# Reading a nanobody interface, mutation by mutation

The target is a histidine kinase/HSP90-like ATPase domain-containing protein from Pseudomonadota, possibly just one domain of it.

Target sequence: MRQELELVRAYLELMHMRMPDRLQFDLQADEAALALRCPPMTLLSLVENAVRHGIDPSEEGGRIDVHVRVQDGRCRAEVSDTGVGLQRAGDGPGTGLATLRERLQLVFGGDAKLNLAVLVPHGVRAELDFPAQASPA

The site is mostly helical, with nonpolar side chains bordered by charged ones. The binder is a 114-residue nanobody.

Starting nanobody: QVQLVESGGGLVQAGGSLRLSCAASGSISGLGYVGWYRQAPGKQRELVAAIDPDGETNYADSVKGRFTLSRDNAKNTVYLQMNSLKPEDTAVYYCNVISDGLYWGQGTQVTVSS

Modelled complex:
Amino acid sequence: MRQELELVRAYLELMHMRMPDRLQFDLQADEAALALRCPPMTLLSLVENAVRHGIDPSEEGGRIDVHVRVQDGRCRAEVSDTGVGLQRAGDGPGTGLATLRERLQLVFGGDAKLNLAVLVPHGVRAELDFPAQASPA
Amino acid sequence: QVQLVESGGGLVQAGGSLRLSCAASGSISGLGYVGWYRQAPGKQRELVAAIDPDGETNYADSVKGRFTLSRDNAKNTVYLQMNSLKPEDTAVYYCNVISDGLYWGQGTQVTVSS
């Protein structure tokens, strides 16, 4: 998880430089989550979707919040944006999410859940829930 | 196995120019997002320039108009042209690449004498 959060921070710093007045972000993670196993590109896939499909289409831009918590032997990662919300595009989030779901199946064998929700007044929350397993050294 | 190699650092007088390179080697499917960071002694590392996969470049206000990024996707290399250098540009310069992971170079020293 530590490496994945570093990747996400680096990506968001680059996106903020691209859109300094249109993108704000915050990353918060439980200390207990940092040593947990997380497949590479897992959080980044969710964050990249939030930028490309939420923030980029929004003239006002918005905010992205990444929260990672550990509770009851589960790791819960939430990526929320205040962008335009879910949009239907042929080549949009479906392709990236399908790849993410395949990767989660390979690593967690179906014991991972990915849920998307539309936020009020606008935006998307992506919630990923998976077993809290220590990362190999 | 992926490695990033920065080169082109050195000592230069104020007002001079340097060109940094960040070359990726190993099993990388091409350059994704590339950032150039710098860290002066006793300061936090700061992002100064970035280029996206489509070639769009962005810069910190402190370097706009003086620094220019370019990329050669065939060589997996990004170049940072630094013109009109100032003593406050003195730092270790690092590149990073976001592709199938996050990769960092070892850094190259840039020293600008007044």

Numbering is sequential along each chain, not an antibody scheme. Nothing here is measured: every structure and every effect on binding is a model's prediction.

Initially, binder Y33 in CDR1 rests on target Y11, L14 and M15, and N58 in CDR2 on target M17 and R18. In CDR3, I98 and L102 cover the target helix from E6 to L14. Framework Y37 hydrogen-bonds to target E13, while framework L47 meets target E13, L14 and M17.

All mutations are in the nanobody. Each variant is built on the reference, the best design so far.

## 1. I98H and G101I

Do I98H and G101I undermine the reference's modelled binding?

Prediction: Yes, severely.

In the reference, I98 lies against target L7, A10, Y11 and L14, while G101 grazes target L7 and M41. The variant has no reliable pose, so contacts cannot tell us whether either CDR3 change is responsible. The starting design remains the reference.

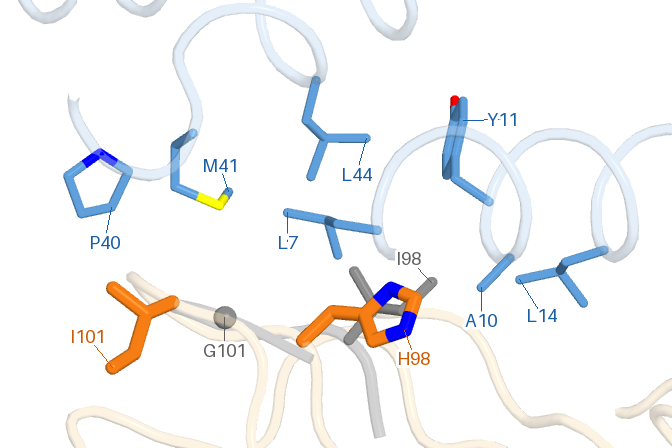
I98H and G101I near target L7, A10, Y11 and M41, with old side chains gray, new ones orange and target residues blue. The close-ups each come from a single predicted structure, whose polar contacts are dashed; some don't hold up in repeat predictions, and the text doesn't count them.

## 2. V34Y, D100E and G101I

Are V34Y, D100E and G101I a favourable change?

Prediction: Yes, favourable, and this variant becomes the reference.

All three positions stay peripheral: Y34 brushes target L14 as valine did, E100 adds faint contact with target L7 and P40, and I101 trades target M41 for Q3. However, unmutated binder L31 now settles against target Y11 and L44. The benefit may be indirect, through loop positioning that buries this leucine.

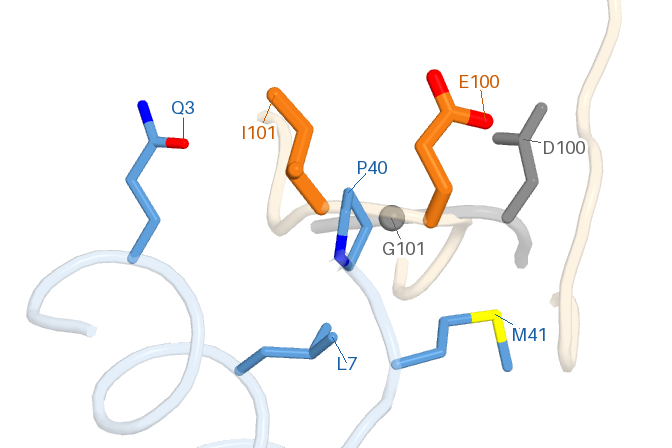
D100E and G101I beside target Q3, L7, P40 and M41.

## 3. L31Y and Y33N

Is the variant with L31Y and Y33N predicted to bind more strongly?

Prediction: No, it appears to bind far more weakly.

Y31 keeps target L44 and E48 but exchanges Y11 for M41. Small, polar N33 retains only target L14, giving up Y11 and M15. Both CDR1 positions thus leave the target's Y11 ring, a plausible cause of the drop.

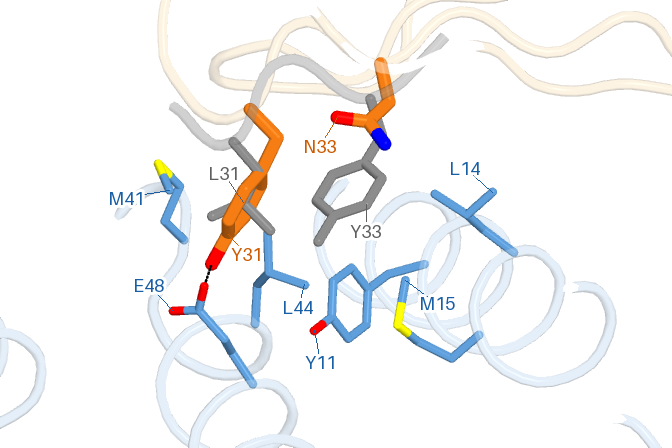
L31Y and Y33N among target Y11, L14, M15 and L44.

## 4. N58M and E100W

After N58M and E100W, does predicted binding go down?

Prediction: Yes, it goes down.

M58 meets target M17 and R18, just as asparagine does. W100 presses on target M41, which glutamate only skimmed. Extra nonpolar contact is evidently no guarantee, and the contacts leave this decline unexplained.

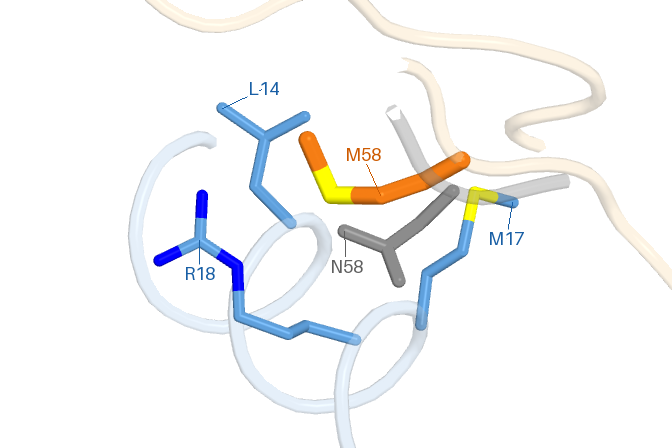
N58M beside target L14, M17 and R18.

## 5. G30R and L102V

Do G30R and L102V undermine the modelled interface?

Prediction: Yes, they weaken it.

G30 grazes target M41, whereas R30 finds no lasting partner. The shorter V102 keeps target E6 and L7 but loses A10, and binder L31 slips off target Y11. Binder W104 gains a hydrogen bond to target E6, apparently too little to offset the lost packing.

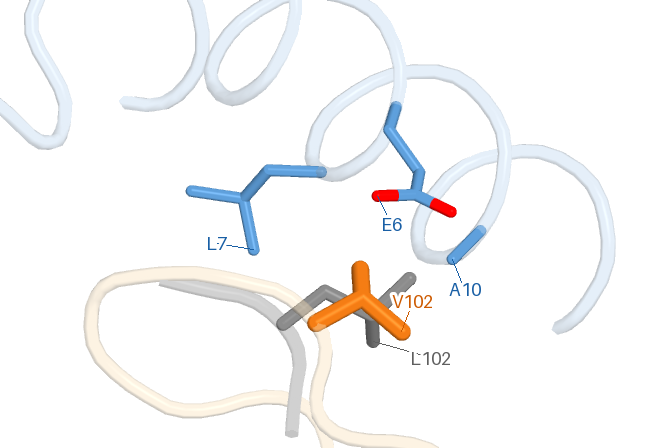
L102V beside target E6, L7 and A10.

## 6. G30R, I98Y and E100N

Would you call G30R, I98Y and E100N favourable?

Prediction: No, strongly unfavourable.

G30 and E100 sit at the margin near target M41, while I98 is central. Tyrosine might crowd the target helix around A10, but without a trustworthy pose that remains a guess.

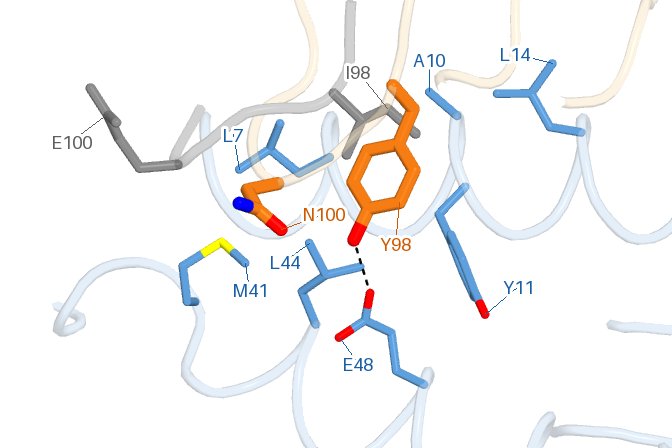
I98Y and E100N with target L7, A10, Y11 and M41.

## 7. Y34V and I101G

Is the variant with Y34V and I101G expected to bind more strongly?

Prediction: No, it appears to bind more weakly.

These reversions leave only E100 from variant 2. V34 loses the light touch on target L14, and G101 shifts from target Q3 back to M41. Binder L31 also releases target Y11 and L44, suggesting that Y34, I101 or both support its placement.

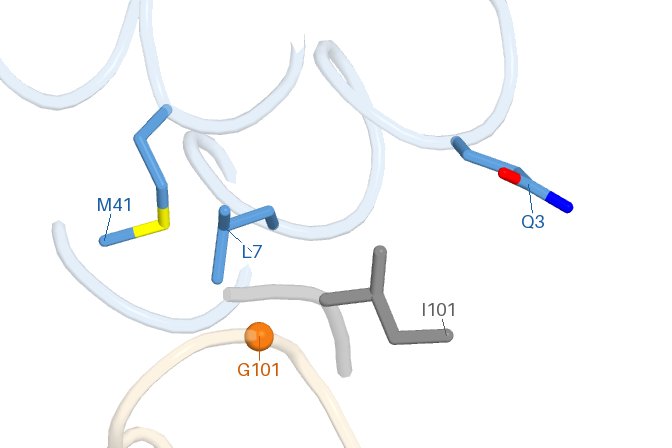
I101G near target Q3, L7 and M41.

## 8. Y33M, E56Q and I101S

With Y33M, E56Q and I101S, does computed binding fall?

Prediction: Yes, steeply.

The mutations remove the ring covering target Y11, L14 and M15, a CDR2 charge near target R18, and a nonpolar group near target Q3 and L7. Losing the ring is a reasonable suspect, but no dependable pose emerges to check it.

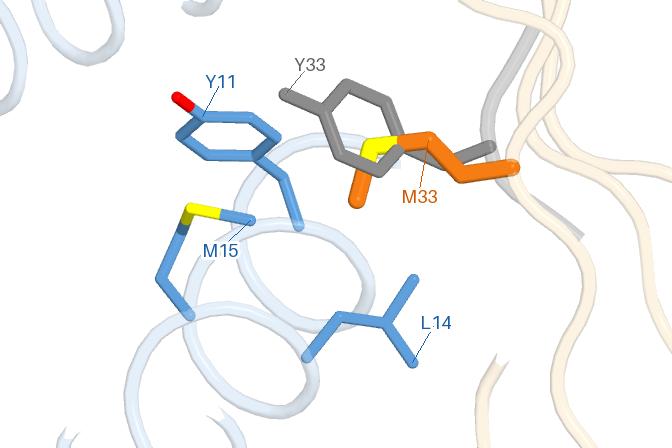
Y33M beside target Y11, L14 and M15.

## 9. Y33I and I98L

Do Y33I and I98L undermine the reference's predicted hold?

Prediction: Yes, they loosen it.

I33 reaches target L14 but neither Y11 nor M15. L98 keeps target L7, A10 and Y11 but loses L14. Isoleucine at 33 shrinks the footprint just as asparagine did, so tyrosine's reach probably matters beyond mere hydrophobicity.

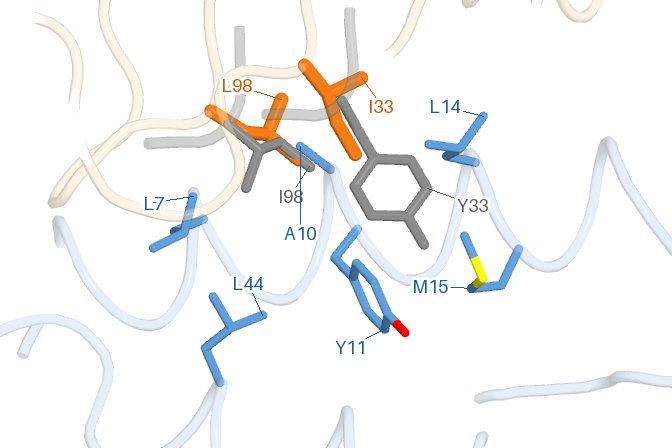
Y33I and I98L among target L7, Y11, L14 and M15.

## 10. N58T and Y59F

Is the pairing of N58T and Y59F favourable?

Prediction: Yes, and it becomes the new reference.

In CDR2, T58 keeps target M17 and R18, and F59 only brushes target M17, as tyrosine did. Binder I98 even loses target L14. Compact, branched threonine may fit its spot better, though the contacts do not explain the gain.

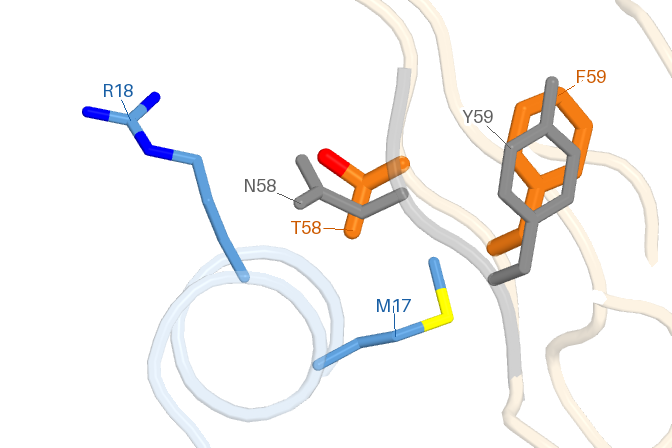
N58T and Y59F beside target M17 and R18.

## 11. Y34F, I98W and L102A

Should we expect stronger binding from Y34F, I98W and L102A?

Prediction: No, it appears much weaker.

Y34F removes a hydroxyl at the periphery. I98 and L102 both lie on target L7 and A10, so tryptophan could overfill that space while alanine leaves a gap. With no credible pose, neither idea can be confirmed.

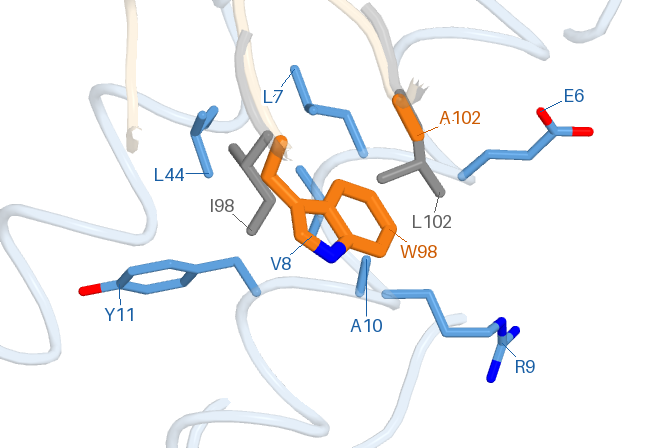
I98W and L102A, with the variant laid onto the reference pose, near target E6, L7, A10 and Y11.

## 12. L31Y and T58A

After L31Y and T58A, does modelled binding decline?

Prediction: Yes, it declines.

Y31 keeps target L44 and E48 but again misses Y11, suggesting that leucine fits there better. A58 still meets target M17 and R18. A new salt bridge from binder D52 to target R18 does not rescue the variant.

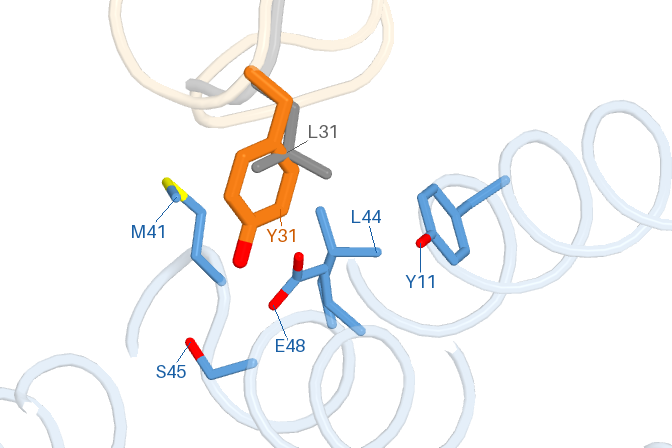
L31Y near target Y11, L44 and E48.

## 13. F59W and S99L

Do F59W and S99L undermine the computed interface?

Prediction: Yes, substantially.

Position 59 still skims target M17, and position 99 target L7 and M41. Yet binder L31 loses target Y11, L44 and E48, even as the salt bridge from binder D52 to target R18 appears. Added bulk may displace CDR1 indirectly.

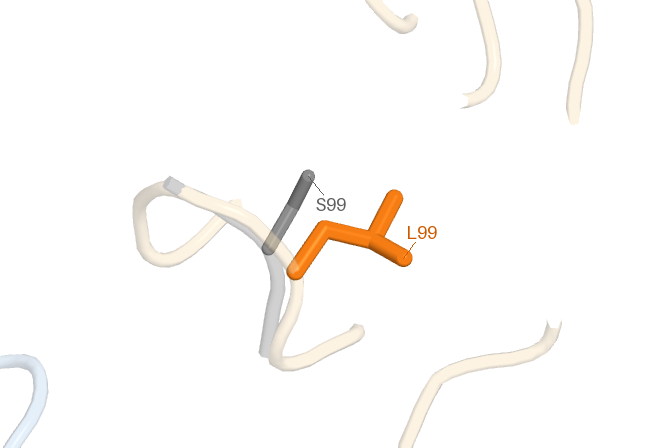
S99L, with no target residue close enough to be drawn.

## 14. F59Y and I98H

Are F59Y and I98H favourable together?

Prediction: Yes, and this variant takes over as the reference.

The restored Y59 still grazes target M17. H98 meets target L7, A10 and Y11, like the isoleucine it replaces, so the contacts reveal no cause. H98 and I101 also appear together in the poorly ranked variant 1, before Y34, T58 and E100 arrive. Their value seems to depend on context.

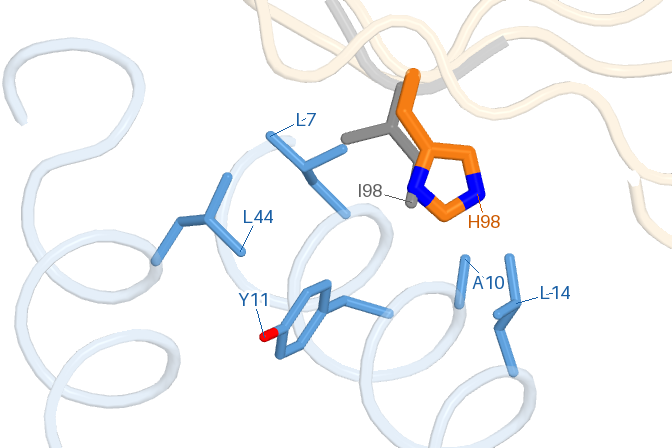
I98H beside target L7, A10 and Y11.

## 15. T58L and L102I

Is the variant with T58L and L102I predicted to bind more strongly?

Prediction: No, far more weakly.

In the reference, T58 rests on target M17 and R18, and L102 on target L7 and A10. Leucine adds bulk at the first spot, and isoleucine moves a branch toward the backbone at the second. Either could spoil the fit, but the pose is too uncertain to say.

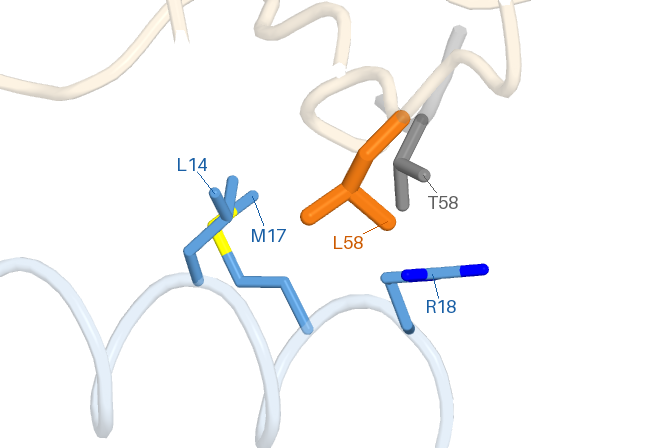
T58L beside target L14, M17 and R18.

## What this target wants

The best design is variant 14, carrying V34Y, N58T, I98H, D100E and G101I. It has a confidently modelled interface and is predicted to bind far better than the start.

Final nanobody: QVQLVESGGGLVQAGGSLRLSCAASGSISGLGYYGWYRQAPGKQRELVAAIDPDGETTYADSVKGRFTLSRDNAKNTVYLQMNSLKPEDTAVYYCNVHSEILYWGQGTQVTVSS

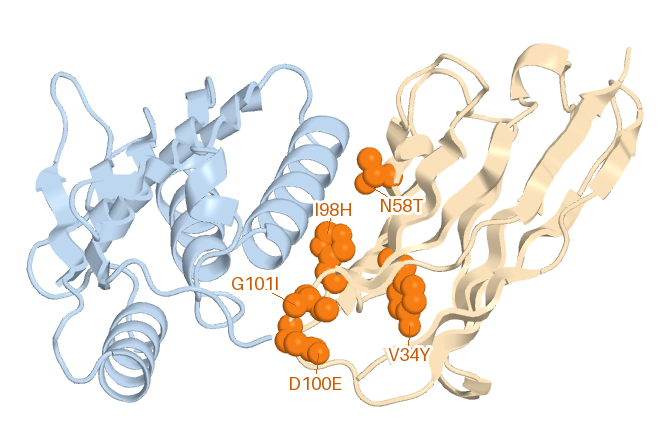
The final complex, target pale blue and binder pale orange, with side chains that differ from the start as orange spheres.

The predictions favour close packing around target L7, A10, Y11 and L14. In CDR1, that means leucine at 31, spanning target Y11, L44 and E48, and tyrosine at 33, covering target Y11, L14 and M15. In CDR3, they favour leucine at 102 and, in this background, histidine at 98. Y34 and I101 appear useful as support, with I101 finally resting on target Q3.

Compact threonine at 58 is preferred against target M17 and R18. Binder Y37, L47 and A50 complete the interface around target E13, L14 and M17, though none is varied here.

The predictions argue against smaller side chains at 33 or 102, tyrosine or tryptophan at 98, longer nonpolar side chains at 58, and changes that pull binder L31 off target Y11, even when a new polar contact forms. Because every variant combines mutations, these single-position preferences remain inferences.